The starting design is a nanobody (VHH) that sits against a largely helical, acidic face of its target, acyl carrier protein. The structures and binding effects described here are all computed, and none of these binders has been made or measured.

Target sequence: MSTVEERVKKIVCEQLGVKEGDVQLTSKFVEDLGADSLDTVELVMALEEEFETEIPDEEAEKITTVQDAIDYILANQ

Starting nanobody: EVQLVESGGGLVQPGGSLTLSCAASGSTSNIEVMAWYRQAPGKKRELVAGITRGGRITYMDSVKGRFTISRDNAKNSVYLQMNSLRAEDTAVYYCAAHQFPPGYKTYWGQGTLVTVSS

Computed backbone of the complex, before any changes:
Amino acid sequence: MSTVEERVKKIVCEQLGVKEGDVQLTSKFVEDLGADSLDTVELVMALEEEFETEIPDEEAEKITTVQDAIDYILANQ
Amino acid sequence: EVQLVESGGGLVQPGGSLTLSCAASGSTSNIEVMAWYRQAPGKKRELVAGITRGGRITYMDSVKGRFTISRDNAKNSVYLQMNSLRAEDTAVYYCAAHQFPPGYKTYWGQGTLVTVSS
């Protein structure tokens, strides 16, 4: 069974087309991993689907790093 | 503030076509993505199509080849041409405008019902 961290990293790699070795917890989606505006929309929706949760806009705007996404998901299980 | 006004929904037979329109007004200068979402009863809202200011487009797999999104940046408007409609396309369709950056705010329209039924 995969951890939340493992599942989030997998989604990030799939959505942004990056290698797992290039993804750190401190990686910023836009600045470090090259996400554009549409990538970020799709990433949020992929996370909502995977973890069967909703991420309100005000929370989504705070999610800028891989760690931020993991923290949100863990806090909202 | 951004306001979104949708039009074009309705009842259509399978195989038919509809065009949805959405106009954004207000503080539109940092609207980067305009998109159409839909939500059928008992299902999660899903991204149908999105388009950036620069013209990069995404579609959900089930509508590729049948739906076309387009955008008129001068009018701050987005359009969804829906062809070869199927019963499974029946849903409330929502226009959305996503800011980027800063703020990361999303603005939503009121939704327009599309019913595909014989």

Numbering runs sequentially along each chain rather than by an antibody scheme, and residues are the binder's unless labelled as target. Val33 in CDR1 and Thr52, Arg56 and Thr58 in CDR2 gather around target Leu38. Framework residues Tyr37 and Leu47 cover target Met45. In CDR3, His98 meets target Val41, while Phe100 and Tyr104 flank target Thr40. Each variant is built on and compared with the reference, the best design so far.

## Variant 1

Glu32 grazes target Ser37, and Tyr104 rests on target Thr40, Ala60 and Glu61. What do E32D and Y104R do together?

Prediction: Computed binding goes down. No reliable pose emerges, so contacts cannot show which substitution is responsible.

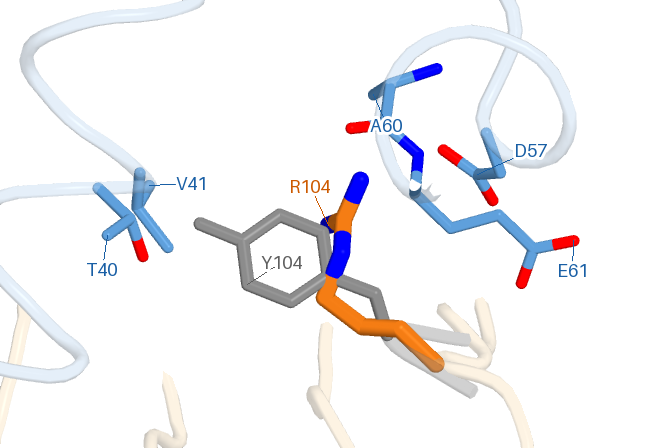
Y104R laid onto the earlier pose, with the old side chain gray, the new one orange, and target residues including Asp57 and Glu61 blue. In every panel, a dashed line is a polar contact in that particular model; the text counts only contacts that most of the models share.

## Variant 2

Arg56 forms salt bridges with target Asp36 and Asp39 and leans on target Leu38, which Ile57 only brushes. How do R56M and I57M fare?

Prediction: The pair underperforms in silico, and its placement is uncertain. Methionine is neutral, so lost charge pairing is a likely cause.

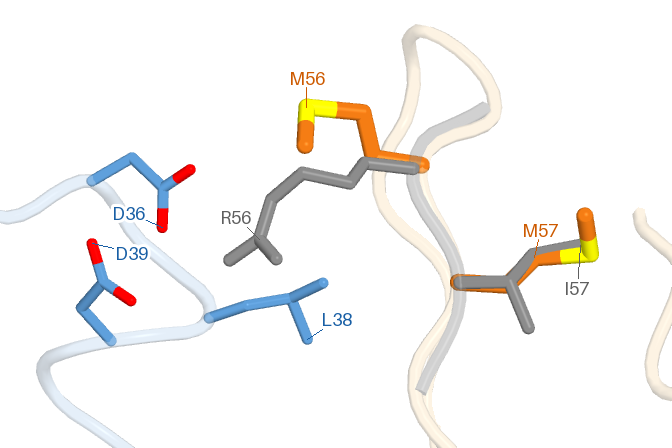
R56M and I57M beside target Asp36, Leu38 and Asp39.

## Variant 3

Phe100 contacts target Ser37 and Thr40, and Tyr104 contacts target Thr40, Ala60 and Glu61. What follows from F100N and Y104I?

Prediction: Computed binding is about level, and the reference stays. Asn100 keeps target Ser37, and Ile104 meets target Thr40 and Val41. Elsewhere, Pro102 reaches target Thr64, Lys105 pairs with target Glu61, and Trp108 hydrogen-bonds to target Asp57, perhaps offsetting the missing rings.

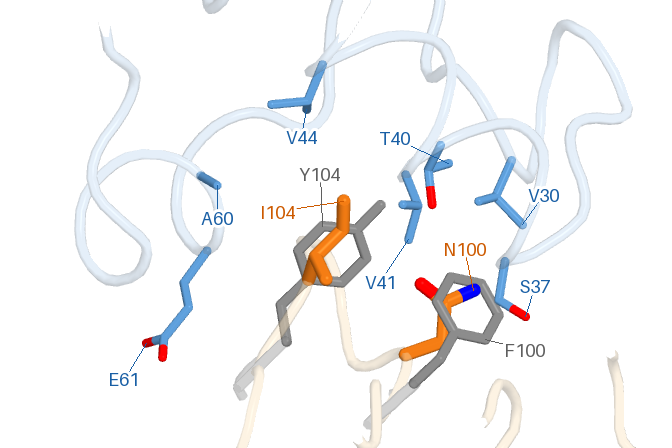
Y104I and F100N with target Ser37, Thr40, Val41 and Glu61.

## Variant 4

Glu32 lightly touches target Ser37, as Gly103 does target Glu61. What is the effect of E32K and G103Y?

Prediction: The calculation disfavors them and gives no dependable pose. Added positive charge is apparently no guarantee of success on this acidic target.

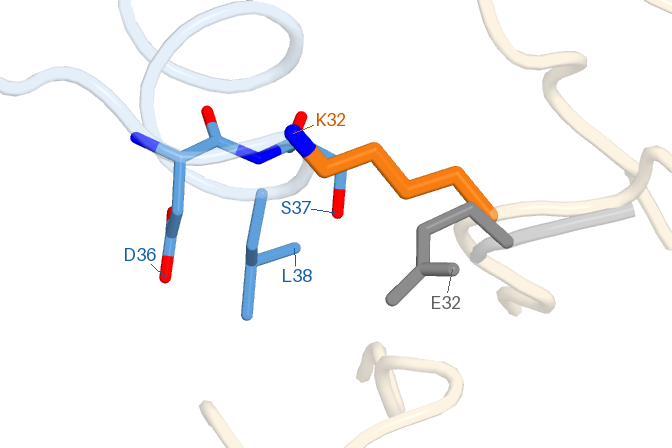
E32K overlaid on the earlier pose, near target Asp36, Ser37 and Leu38.

## Variant 5

Gly50 skims target Leu38, while Arg56 lies against it and pairs with target Asp36 and Asp39. How do G50Y and R56F compare?

Prediction: They are far inferior by the score, with no settled pose. Phenylalanine cannot form salt bridges, and tyrosine may crowd the space that glycine leaves open.

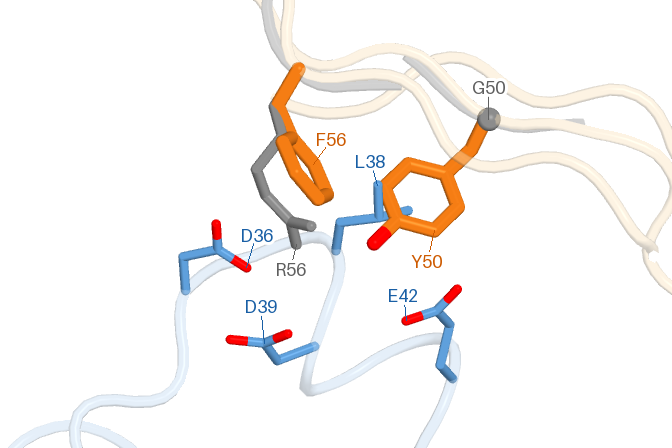
R56F and G50Y overlaid on the earlier pose, with target Asp36, Leu38, Asp39 and Glu42.

## Variant 6

Arg56 bridges target Asp36 and Asp39, and Phe100 covers target Ser37 and Thr40. What happens with R56L and F100S?

Prediction: These substitutions are expected to reduce affinity. The binding geometry is unresolved, though losing either the charge or the ring could contribute.

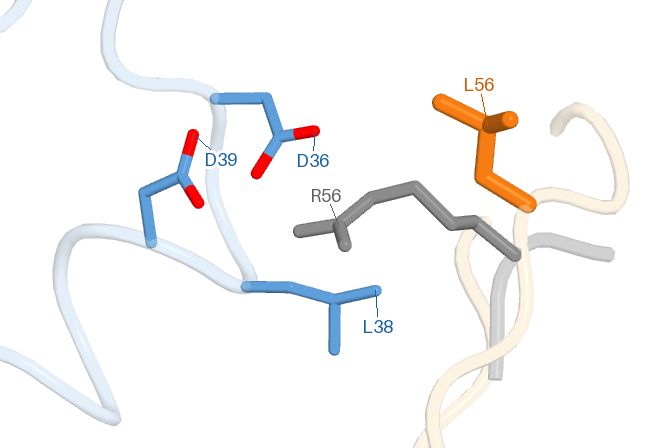
R56L near target Asp36, Leu38 and Asp39.

## Variant 7

Glu32 and Gly103 make marginal contact with target Ser37 and Glu61, respectively. Where do E32Q and G103Y lead?

Prediction: The variant underperforms in silico and cannot be placed reliably. Both variants containing Tyr103 also remove the acid at position 32, so the two effects remain entangled.

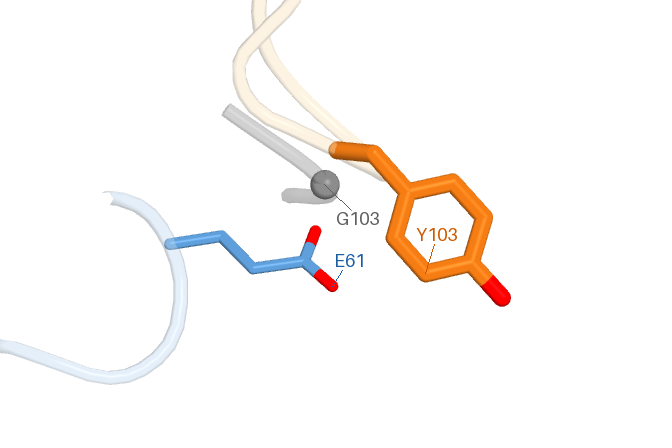
G103Y beside target Glu61.

## Variant 8

Val33 nestles against target Ser37 and Leu38, while Gly103 just reaches target Glu61. What do V33Y and G103N bring?

Prediction: Computed binding falls, and no clear pose is found. Tyrosine may be too large for the space that valine occupies.

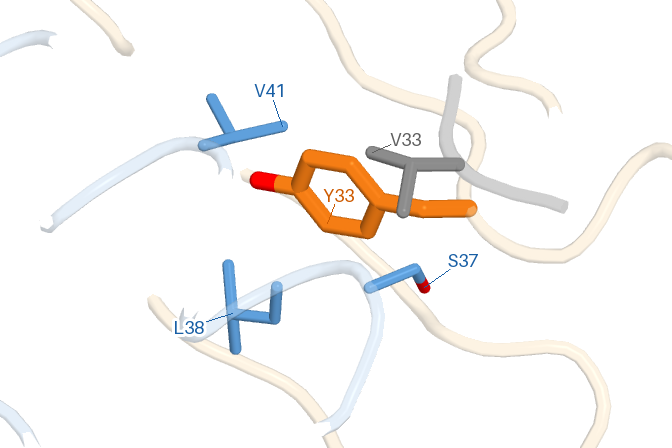
V33Y with target Ser37, Leu38 and Val41.

## Variant 9

Val33 and Arg56 both touch target Leu38, and the arginine also pairs with target Asp36 and Asp39. How do V33T and R56S perform?

Prediction: The combination is inferior by the score and lacks a trustworthy pose. Threonine brings polarity to a nonpolar contact and serine gives up the charge, either of which might matter.

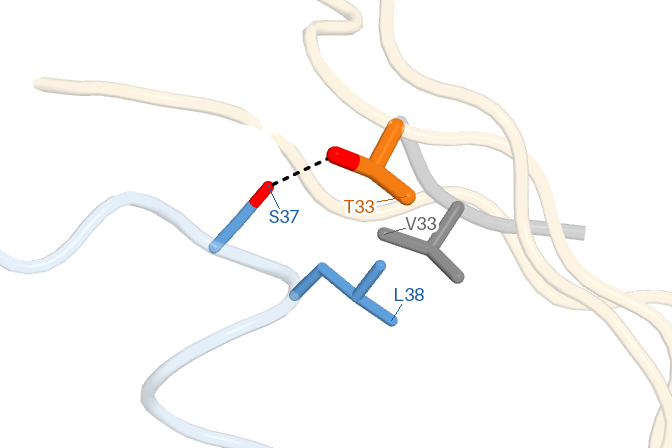
V33T next to target Ser37 and Leu38.

## Variant 10

Thr52 rests on target Leu38, Gly103 brushes target Glu61, and Tyr104 spans target Thr40, Ala60 and Glu61. What results from T52N, G103A and Y104R?

Prediction: The calculation strongly favors this variant, which becomes the reference. Asn52 hydrogen-bonds to target Asp36 and Ser37, and Glu32 gains a bond to that serine. Arg104 lies along target Asp57, Ala60 and Glu61, with a backbone hydrogen bond to the glutamate, which Ala103 only grazes.

The amide plausibly suits its polar neighbors, and the arginine its acidic ones. However, Y104R also appears in the disfavored first variant, and no single substitution can take the credit.

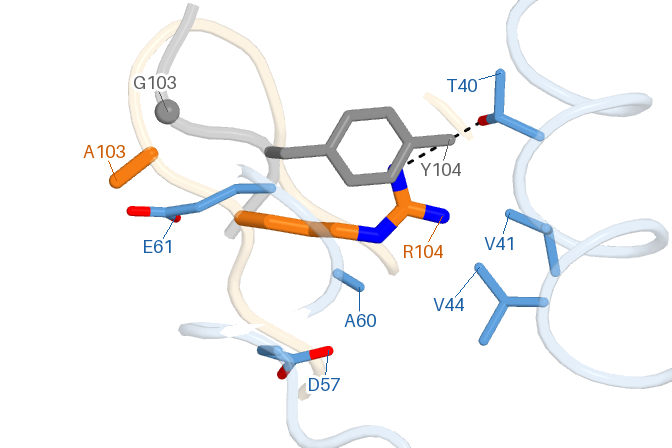
Y104R and G103A with target Thr40, Asp57, Ala60 and Glu61.

## Variant 11

Phe100 now touches target Ser37 and Val41, and Arg104 lines target Asp57, Ala60 and Glu61. What do F100V and R104Y change?

Prediction: Computed binding goes down. Val100 no longer reaches target Val41, while Tyr104 keeps the arginine's contacts and adds target Thr40. The cost may lie in lost nonpolar packing, lost charge or both.

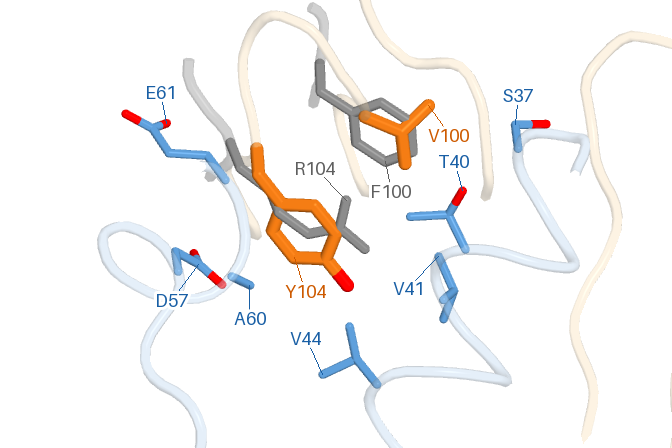
R104Y and F100V with target Ser37, Val41, Asp57 and Glu61.

## Variant 12

Asn52 hydrogen-bonds to target Asp36 and Ser37, and Ala103 skims target Glu61. How does the design respond to N52P and A103R?

Prediction: It underperforms by a wide margin in silico. Arg103 forms a salt bridge with target Glu61, and Tyr37 and Lys44 gain contacts with target Glu42 and Glu49, respectively. However, Pro52 lacks the asparagine's hydrogen bonds, Leu47 leaves target Met45, Arg56 leaves target Leu38, and Thr58 loses its bond to target Glu42. Disruption around CDR2 probably outweighs the gains.

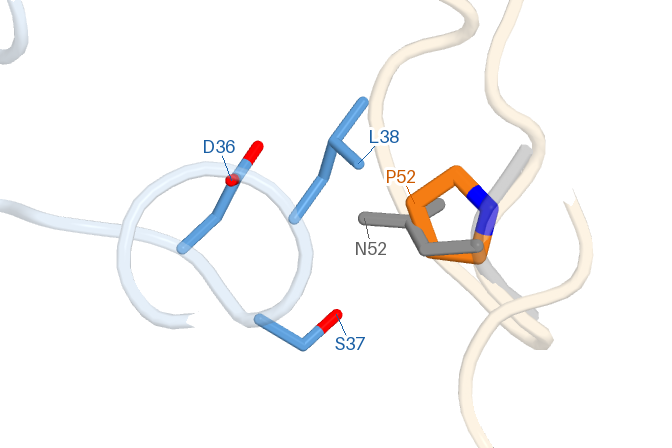
N52P beside target Asp36, Ser37 and Leu38.

## Variant 13

Val33 meets target Ser37 and Leu38, while Thr58 touches that leucine and hydrogen-bonds to target Glu42. What comes of V33L and T58F?

Prediction: They are expected to reduce affinity sharply. Leu33 adds target Val41, and Phe58 keeps the packing without the hydrogen bond. Arg56 and Trp108 gain polar contacts, but Glu32 and Asn52 lose their bonds to target Ser37, and Phe100 loses target Val41. The added bulk seems to displace neighboring residues.

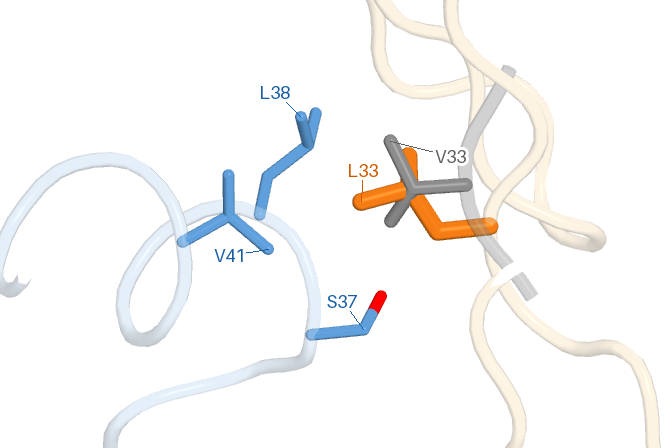
V33L against target Ser37, Leu38 and Val41.

## Variant 14

Val33 and Arg56 press on target Leu38, which Ile51 scarcely reaches, and Arg56 also bridges target Asp36 and Asp39. What about V33I, I51F and R56N?

Prediction: The set is heavily disfavored by the calculation, leaving no credible pose. Lost salt bridges are one likely cause, although the larger side chains could also interfere.

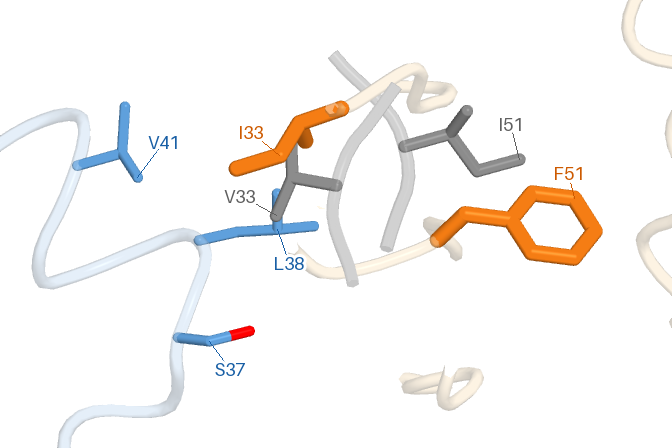
V33I and I51F near target Ser37, Leu38 and Val41.

## Variant 15

Phe100 covers target Ser37 and Val41, and Ala103 sits at the edge of target Glu61. How do F100N and A103K fare?

Prediction: This variant is inferior by the score. Asn100 has no lasting target contact, Lys103 remains marginal, and Arg104 comes away from target Asp57. Losing the ring may cost more here than in variant 3, where new contacts accompany it.

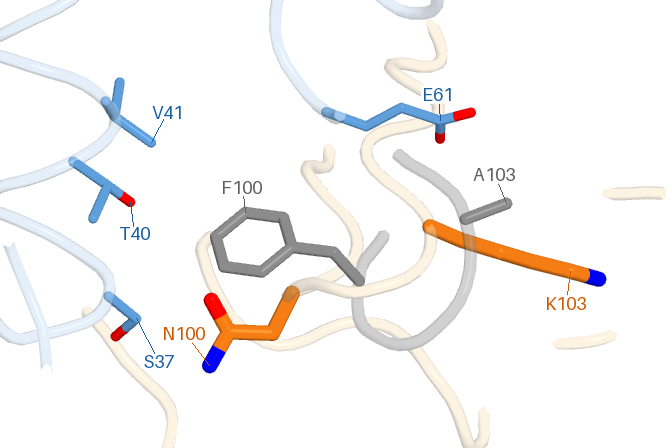
F100N and A103K with target Ser37, Thr40, Val41 and Glu61.

## Variant 16

Val33 sits on target Ser37 and Leu38, while Lys105 brushes target Asp57. What follows from V33F and K105N?

Prediction: Computed binding drops steeply, and the nanobody adopts a different pose. Phe33 meets target Leu38, Val41, Glu42 and Met45, while Asn105 has no consistent partner. The ring may fit only by shifting the whole binder.

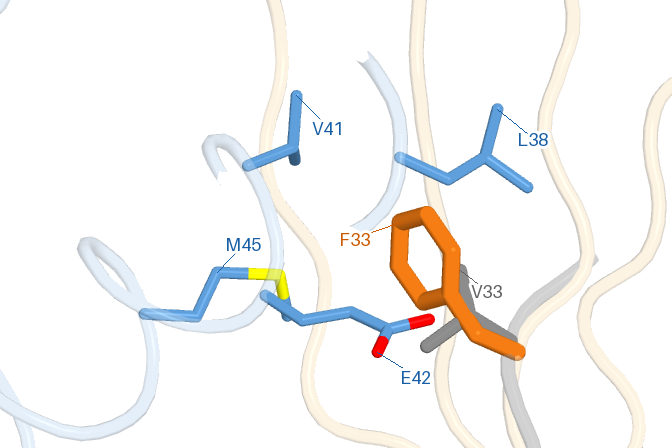
V33F with the old binder laid onto the new pose, beside target Leu38, Val41, Glu42 and Met45.

## Variant 17

Gly54 has no persistent target contact, while Thr58 touches target Leu38 and Glu42 and hydrogen-bonds to the latter. What do G54D and T58S do?

Prediction: The variant outperforms in silico, and both substitutions enter the reference. Ser58 keeps the leucine contact and the hydrogen bond but no longer packs against the glutamate, and Asp54 finds no regular partner. These contacts do not explain the gain.

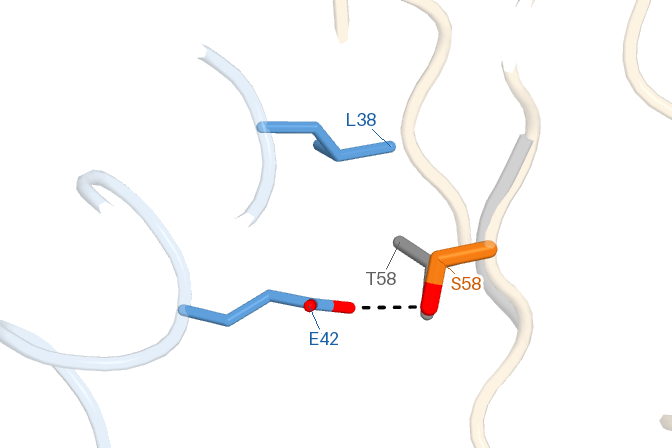
T58S beside target Leu38 and Glu42.

## Variant 18

Arg56 lies against target Asp36 and Leu38 and pairs with target Asp36 and Asp39, while Lys105 grazes target Asp57. What is the effect of R56K and K105D?

Prediction: The calculation disfavors the pair. Lys56 retains the salt bridges but loses target Leu38, suggesting that arginine offers shape as well as charge. Asp105 stays near target Asp57, where like charges may repel.

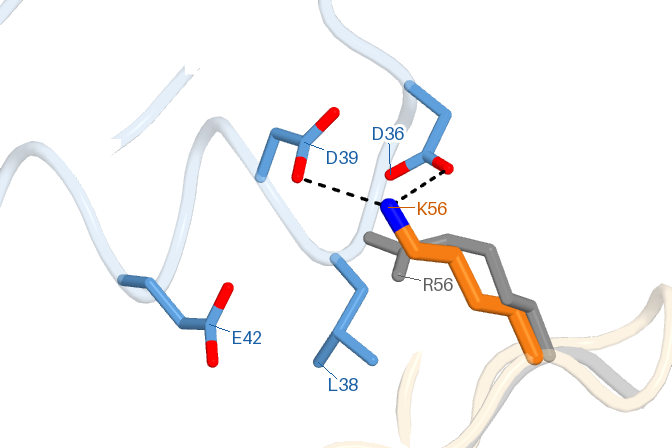
R56K with target Asp36, Leu38, Asp39 and Glu42.

## Variant 19

Glu32 rests against target Ser37 and hydrogen-bonds to it, while Pro101 makes no sustained target contact. How do E32D and P101E compare?

Prediction: They are expected to enhance affinity and are carried forward. Asp32 keeps the hydrogen bond, Glu101 has no stable target partner, and Arg104 gains a salt bridge with target Asp57. The benefit may be indirect, through loop positioning. E32D also occurs in the disfavored first variant, so the accompanying residues appear to matter.

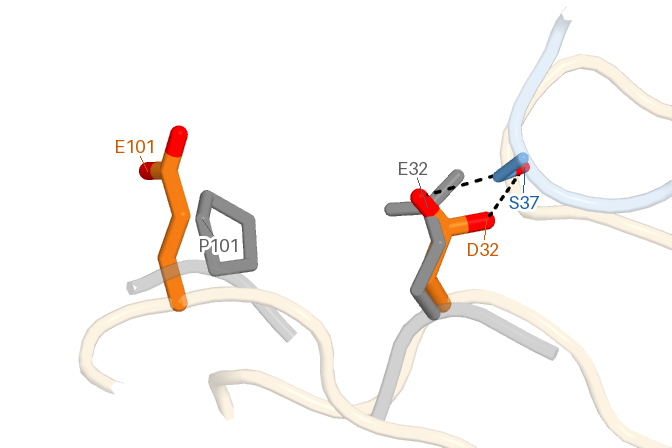
E32D and P101E with target Ser37.

## What this target wants

The best design overall is variant 19, which carries E32D, T52N, G54D, T58S, P101E, G103A and Y104R. It is far superior to the start by the score, and its interface is modelled with confidence.

Final nanobody: EVQLVESGGGLVQPGGSLTLSCAASGSTSNIDVMAWYRQAPGKKRELVAGINRDGRISYMDSVKGRFTISRDNAKNSVYLQMNSLRAEDTAVYYCAAHQFEPARKTYWGQGTLVTVSS

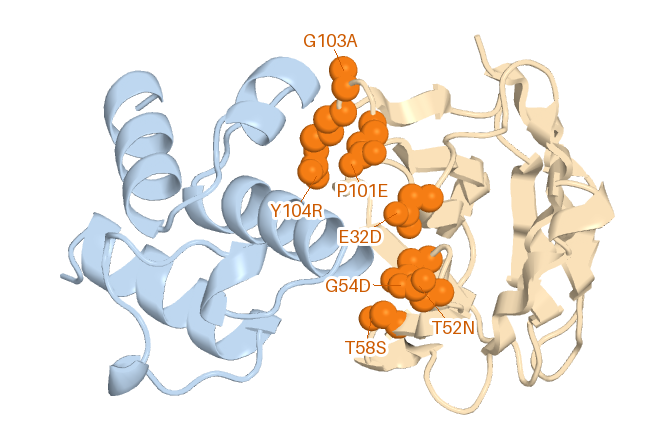
The whole final complex, with the target pale blue, the binder pale orange, and side chains that differ from the start as orange spheres.

The predictions favor close packing around target Leu38, bordered by polar bonds. That means a compact Val33, a small hydroxyl side chain at position 58 for target Glu42, and Arg56 to touch the leucine while pairing with target Asp36 and Asp39. Asn52 supplies hydrogen bonds to target Asp36 and Ser37, and an acid at position 32 also bonds to that serine.

The favored designs keep nonpolar surface covered, with Tyr37 and Leu47 on target Met45 and the rings of His98 and Phe100 on target Val41, although only Phe100 is varied among these. Arg104 faces the acidic patch at target Asp57 and Glu61, supported by hydrogen bonds from Thr106 to that aspartate.

The predictions argue against replacing Arg56, adding bulk at positions 33, 50 or 58, and placing proline at 52. They also give no general reward for positive charge, since the best design gains acids at positions 54 and 101, outside the lasting contacts. Because every variant combines substitutions, these preferences are inferences from the overall pattern.